Minibinder variants against an Imm33-like domain-containing protein

The target was a bacterial Imm33-like domain-containing protein.

Target sequence: MAFPASVIMAGKEQAAVGFEPSDHVCRRAGVLPSPVAPADKLGVSRQALSGEWPLNGVRLREDGTCGWYVWSGRTLSHDPDFFVPLHVEHLVEARPEVAPYLGLPPGWRFLLAPDHEDVWFDGSVLDGPNLV

Starting binder: MIDFKSMSFEELSDYMEKNIGSMSTREYRTVQWLMVFHLAVFFLEKIAEYGDNAEKSDQAYYEILAQ

Co-folded model of the target and the binder:
């Protein structure tokens, strides 16, 4: 036997109907997915956890986290605790609306409202600001 | 030409407040992302303090949900 059947079946069961949840948005965007794992860490605002709109996301290139920063509402405050640590699985549980977007690679951003979707690449995110 | 990358969070916030009615979408998105970057620096410093301890990250999440 070239391959055990259990290996083939396990792969198919995990990738039901041939699509990963995060891959649908990446296919529309024309990019290869940069998957996240349930235990990966990201930054999220408290308002995003409480169900407020709109939902914003930006994915930075960084080590130690998956690079996602997710917030809601129209204002940002200079609060050192504005973003709090969360595992991907807990964000998806609280706000399942973001799950299809989390596979977008670094540099990508989204803005979501109940009847609105913007998804775009922002090269300045990859360039990083020169703050030193 | 405005050098947003050299601005502090407060300078960016002031600029947005004063110019929100006239900013292009591109300018708005640039200012917003740079404000987010300043906040992300705080977050990364906090994560580095918690270091390799996933349990502290989960506990912070739980403490927020318990409010």
């Amino acid at each position: 036997m070239a391959f055990p059947a259990s290996v083939i079946m396990a792969g198919k069961e995990q990738a039901a109907v041939g699509f990963e949840p995060s891959d649908h948005v990446c296919r529309r965007a024309g990019v290869l997915p940069s998957p996240v794992a349930p235990a990966d860490k990201l930054g999220v605002s408290r308002q995003a956890l409480s169900g407020e709109w709109p939902l914003n996301g930006v994915r930075l290139r960084e080590d130690g986290t998956c690079g996602w920063y997710v917030w809601s509402g129209r204002t940002l405050s200079h609060d050192p605790d504005f973003f709090v640590p969360l595992h991907v699985e807990h964000l998806v549980e609280a706000r399942p609306e973001v799950a299809p977007y989390l596979g977008l690679p670094p540099g990508w951003r989204f803005l979501l409202a109940p009847d609105h979707e913007d998804v775009w690449f922002d090269g300045s995110v990859l360039d990083g600001p020169n703050l030193v | 030409m405005i050098d947003f990358k050299s601005m502090s969070f407060e300078e960016l916030s002031d600029y947005m407040e004063k110019n929100i009615g006239s900013m292009s979408t591109r300018e708005y998105r640039t200012v917003q992302w740079l404000m987010v970057f300043h906040l992300a620096v705080f977050f990364l410093e906090k994560i580095a303090e918690y270091g390799d301890n996933a349990e502290k990250s989960d506990q912070a999440y739980y403490e927020i949900l318990a409010q």

All structures and binding outcomes here were computed predictions rather than measurements.

The first variant carried F43H in the binder's helix 2, and in the model it appeared worse at binding the target. The phenylalanine had nestled among target L42, G43, Y69, F83, V84 and P85. The smaller, more polar histidine hydrogen-bonded to Y69 but let go of L42 and V84. In this setting, the new bond apparently did not repay the lost packing, and the starting design remained the current lead.

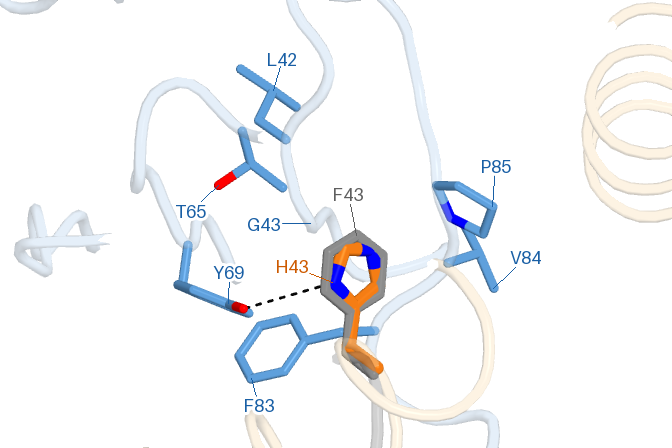
F43H beside target L42, Y69, F83 and V84, with the old side chain gray, the new one orange and target residues blue. In every panel, a dashed line is a polar contact in that particular model; the text counts only contacts that most of the models share.

Introducing I64K into helix 3 kept the predicted affinity about the same. The isoleucine's contact with target V84 disappeared, and the lysine sat near the like charge of target R46. New hydrogen bonds elsewhere, from binder G51 to target K41 and binder D58 to target H90, may have compensated. Ties like this were not carried forward.

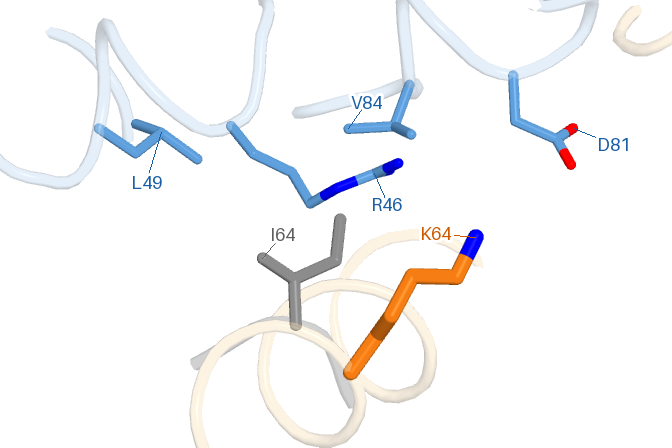
I64K with target R46, L49, D81 and V84.

Together, F37L, Y61F and I64M were expected to leave the complex about as strong as before. In helix 2, L37 touched target G128 instead of L60, P129 and L131. In helix 3, F61 stayed against target L86 and H90, while M64 reached beyond target V84 to R46 and L49. Losses and gains may have cancelled.

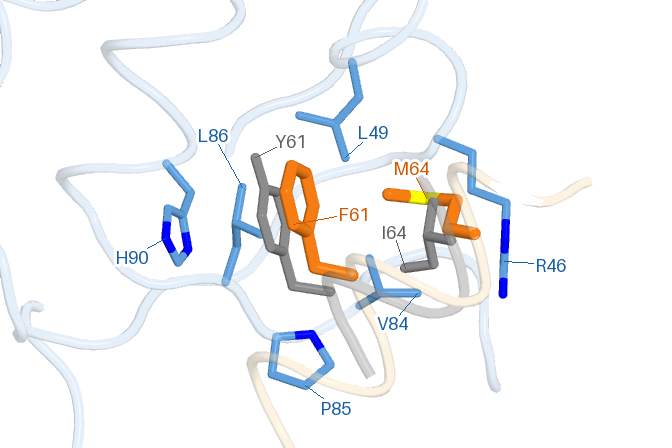
Y61F and I64M with target R46, L49, V84, L86 and H90.

D58T, in helix 3, left the modeled stability of the complex essentially unchanged. The aspartate had hydrogen-bonded to target H87, which the threonine only grazed, suggesting that this bond contributed little.

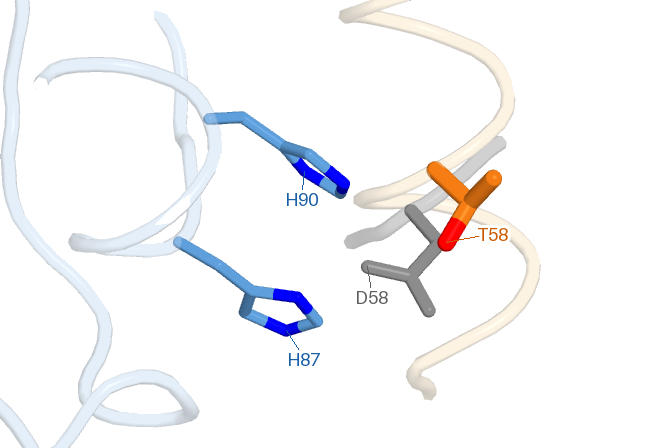
D58T with target H87 and H90.

For the variant combining K5E, L39F and F43D, predicted affinity declined sharply. Binder loop residue 5 came away from target P129, and F39 in helix 2 lay along target S77, H78 and D79, without the leucine's contacts to L76, F82 and F83. D43 found no lasting partner, and the whole binder shifted. Putting a carboxylate into a largely nonpolar site was a plausible cause, though no edit was isolated.

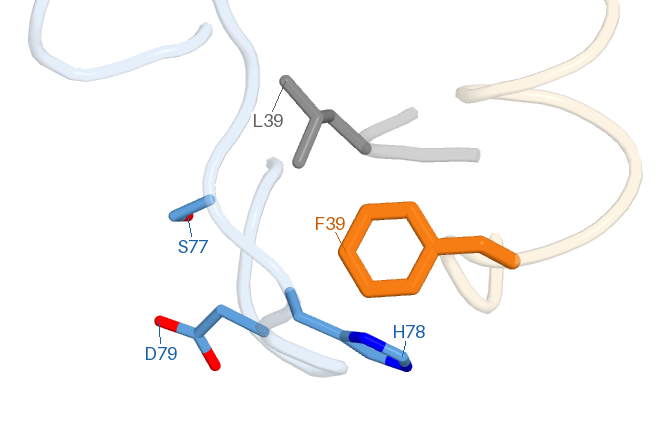
L39F with target S77, H78 and D79, the old binder overlaid on the new pose.

Binding-wise, the variant with E10D, Y61F and I64L was predicted to be about unchanged. D10 in helix 1 preserved the hydrogen bond to target H78. F61 traded target H90 for L49, V84 and P85 while holding L86, and L64 kept target V84 and added R46. These conservative swaps seemed to rearrange the packing without improving it.

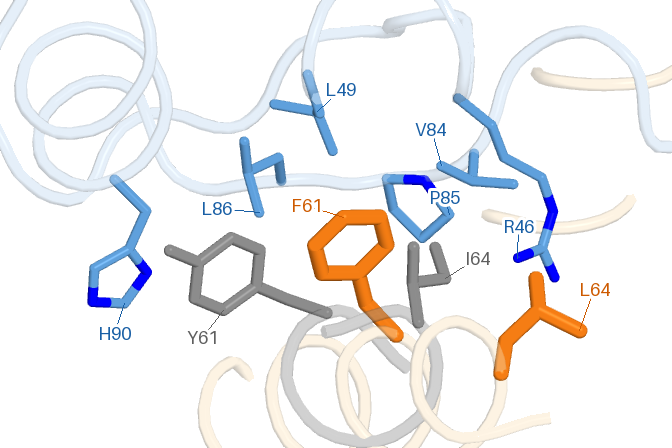
Y61F and I64L with target R46, L49, V84, P85 and L86.

In the model, Q32F, L39E and I47V, all in helix 2, appeared to leave the binder far worse at binding. F32 lay against target W71 and L76 but could not make the glutamine's hydrogen bond to R109. E39 bonded to the backbone of target D79 and lost L76 and H78, while V47 touched target T65 instead of P85. A charge beside the target's F82 and F83 rings may have been costly, but the other edits could have contributed.

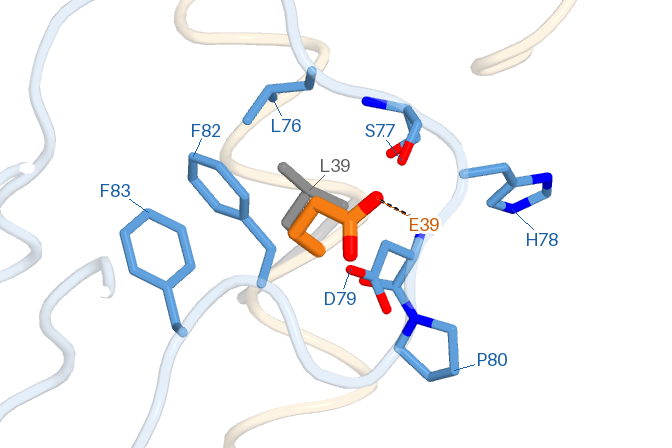
L39E with target L76, H78, D79, F82 and F83.

Introducing V36G into helix 2 greatly lowered the predicted affinity. The valine had fitted against target W71, L76 and F83, which glycine hardly reached, and binder Q32 lost its hold on target W71 and R109. Removing the side chain probably left a hydrophobic cavity, and glycine also tends to loosen helices.

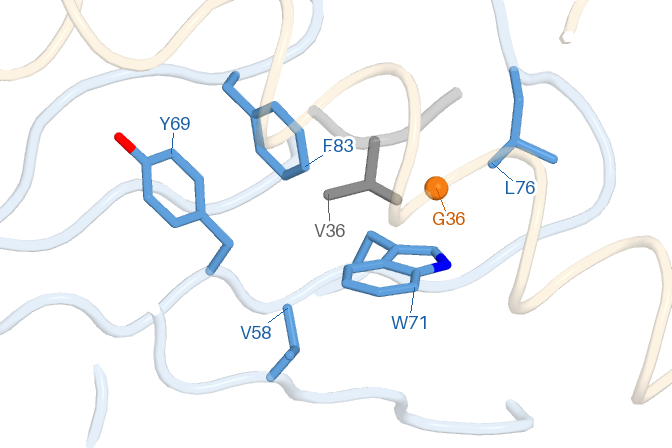
V36G with target V58, Y69, W71, L76 and F83.

V36S, at the same position, was expected to weaken the complex severely. Of the valine's target partners, serine retained only W71, and the bond from binder Q32 to target R109 again vanished. This suggested that glycine's flexibility was not the whole story and that the site needed nonpolar bulk.

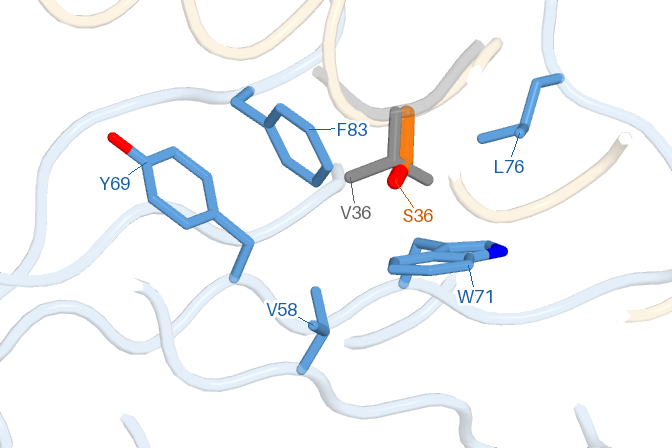
V36S with target V58, Y69, W71, L76 and F83.

W33L, in helix 2, stabilized the modeled complex. The tryptophan had touched target L60, S124, V125 and P129 and hydrogen-bonded to S124, whereas leucine simply rested on S124 and V125. However, binder F37, a turn along the helix, gained target V125 and G128, so the smaller residue may have let its neighbor settle in. This variant became the current lead.

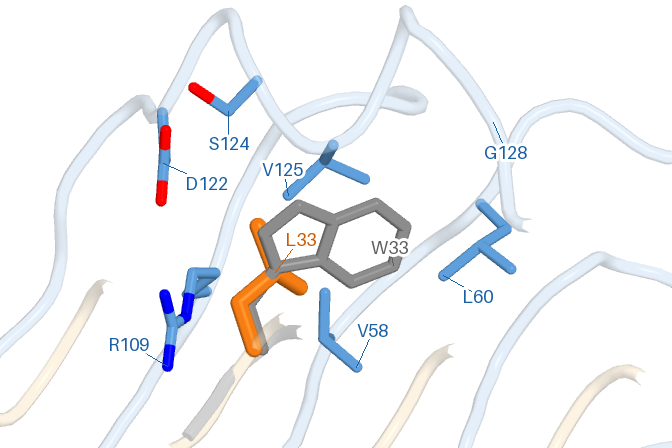
W33L with target L60, S124, V125 and G128.

For the S57Y variant, predicted affinity improved. The serine in helix 3 had touched target L86 and H87, and tyrosine kept both while extending to K41 and P85. Its broad ring probably covered surface that serine could not reach, although several other contacts shifted too. S57Y joined W33L in the current lead.

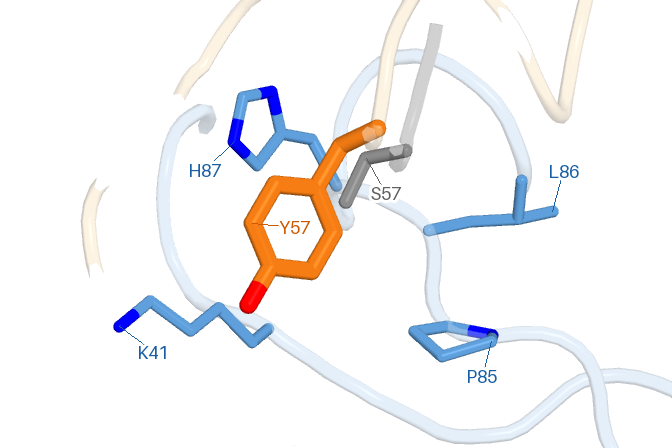
S57Y with target K41, P85, L86 and H87.

In predicted binding, the Q32E variant was level with the current lead. This helix 2 residue still leaned on target W71, and its hydrogen bond to target R109 became a salt bridge. The cost of stripping water from a charged group may have offset the added attraction. The variant was set aside.

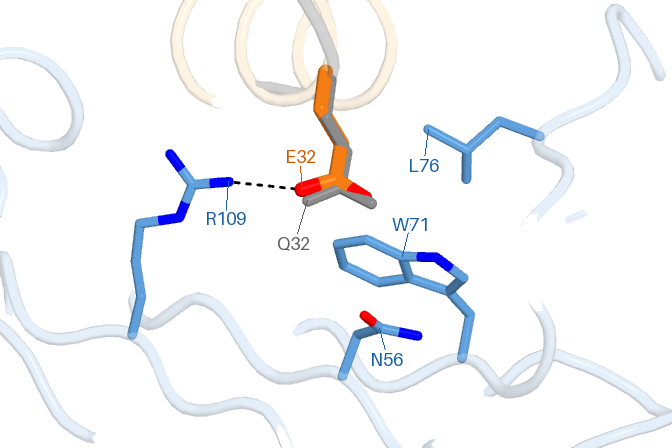
Q32E with target N56, W71, L76 and R109.

In the model, F9Q, L33P and F43M appeared to make a poorer binder. Q9 in helix 1 kept target H78 but lost L76 and S77. P33 touched target R109 and V125 in place of S124 and V125, and M43 held much of the phenylalanine's site, minus target T65 and V84. Reduced packing or proline strain in helix 2 could each have been responsible.

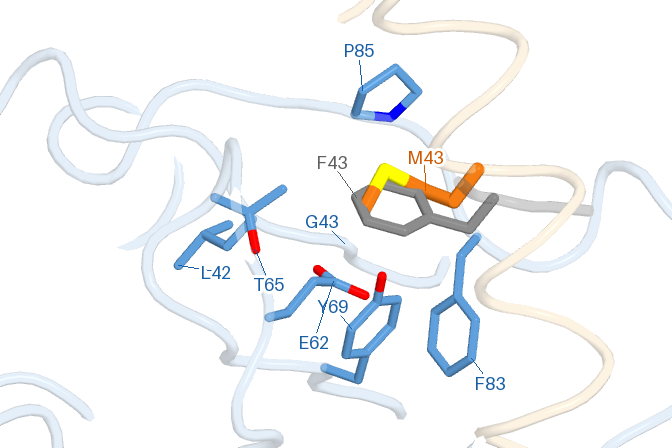
F43M with target L42, G43, T65, Y69, F83 and P85.

Introducing M35L into helix 2 kept the computed affinity roughly where it was. Methionine and leucine both rested against target L76, so either hydrophobic side chain seemed adequate.

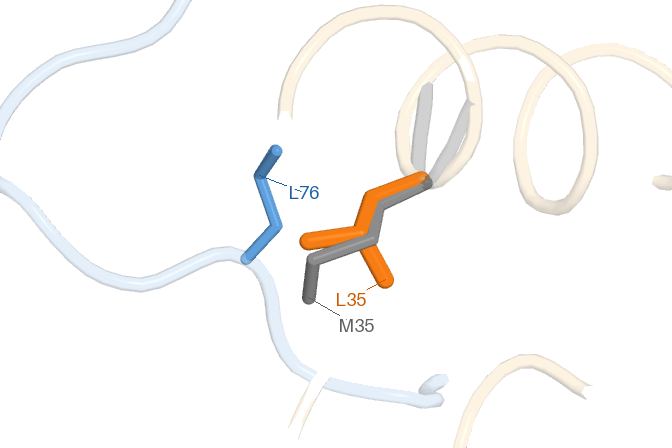
M35L with target L76.

E10Q, in helix 1, was expected to make little difference to the strength of the complex. The glutamate had touched and hydrogen-bonded to target H78, while glutamine made no persistent contact with the target. That interaction therefore looked dispensable.

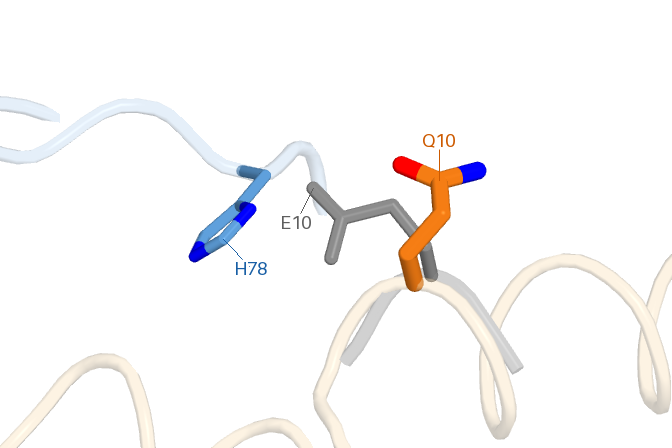
E10Q with target H78.

The combination of Q32E, F43H and K46L in helix 2 stabilized the modeled complex. E32 again formed a salt bridge with target R109. H43 gave up target L42, T65 and V84, but now hydrogen-bonded to the backbone of target G43 and F83. L46 lost the lysine's salt bridge to target D81 and its bond to the P80 backbone, lying against D81 and P85. The changed surroundings may have let histidine satisfy its polar ring better than in the first variant, though this comparison could not apportion credit. All three edits entered the current lead.

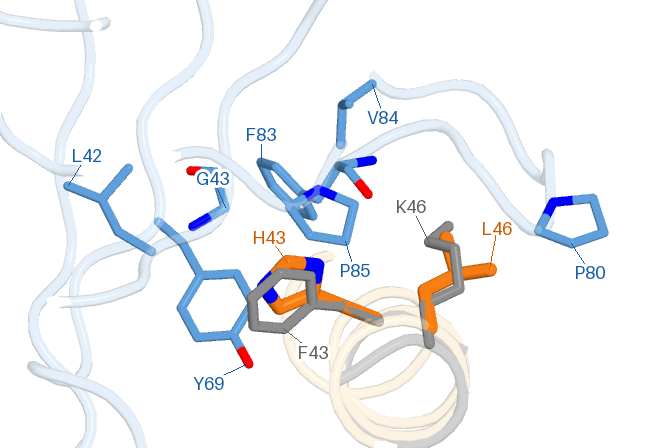
F43H and K46L with target G43, Y69, P80, F83 and P85.

For the L44T variant, predicted affinity held steady. The leucine in helix 2 had lain against target E62, while threonine only brushed E62 and Y69. Next door, binder H43 switched a backbone hydrogen bond from target G43 to L42. The leucine's contact seemed to matter little.

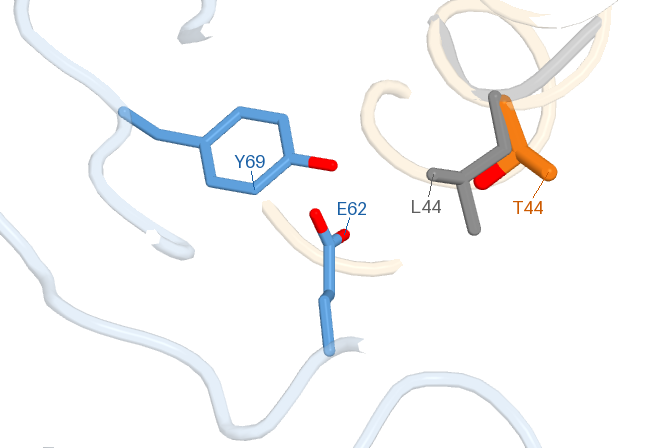
L44T with target E62 and Y69.

Binding-wise, the variant with L44R, I47H and Q67Y was predicted to be impaired. R44 formed a salt bridge with target E62 and reached P129. H47 kept target K41 and T65 and bonded to the G64 backbone, but left P85. At the binder's C terminus, Y67 lost the glutamine's faint contact with target R46. Binder H43 also lost its bond to target G43, but the contacts did not clearly explain the decline.

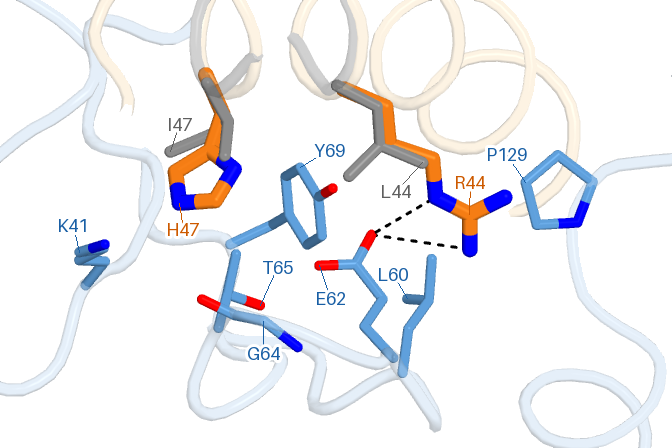
I47H and L44R with target K41, E62, G64, T65 and P129.

In the model, the reversion H43F appeared to leave the binder worse at binding. Phenylalanine regained target L42 and V84 but could not hydrogen-bond to the backbone of G43 and F83, and binder G51 and D52 lost their polar links to target K41. Histidine was thus favored here, although phenylalanine had been favored in the starting design. Its value probably depended on reaching those backbone partners, but which other edit allowed that was not resolved.

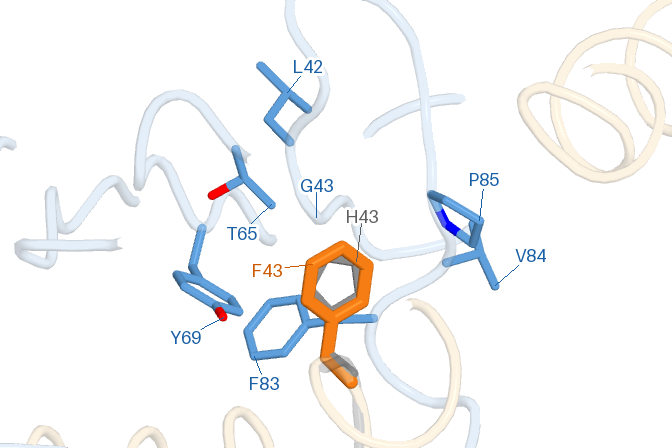
H43F with target L42, G43, Y69, F83, V84 and P85.

The best design overall carried Q32E, W33L, F43H, K46L and S57Y, and was predicted to bind far better than the start, with a confidently modeled interface.

Final binder: MIDFKSMSFEELSDYMEKNIGSMSTREYRTVELLMVFHLAVFHLELIAEYGDNAEKYDQAYYEILAQ

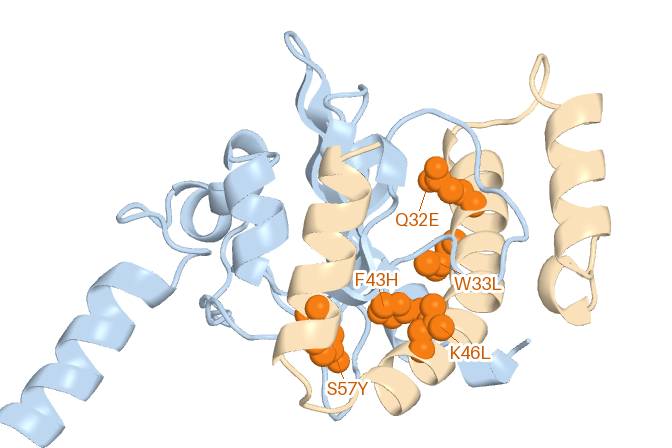
The whole final complex, with the target pale blue, the binder pale orange and side chains that differ from the start as orange spheres.

For this target, the predictions favored a binder whose helix 2 laid nonpolar side chains against target W71, L76, F82 and F83. Binder V36 had the clearest support, while the evidence for L39, and for F9 in helix 1, came only from combined edits. Around that core, they favored leucine over tryptophan at binder position 33, tyrosine over serine at 57, and either glutamine or glutamate at 32, facing target R109. Binder position 43 did best with a ring: phenylalanine in the starting context, or histidine where it could bond to the target backbone, alongside binder L46, an edit never tested alone.

The predictions were tolerant of the single edits at binder positions 10, 35, 44, 58 and 64, and an added salt bridge was no guarantee of a gain. They argued against glycine or serine at binder position 36 and, less certainly because other edits came along, against acidic residues at 39 or 43 and proline at 33.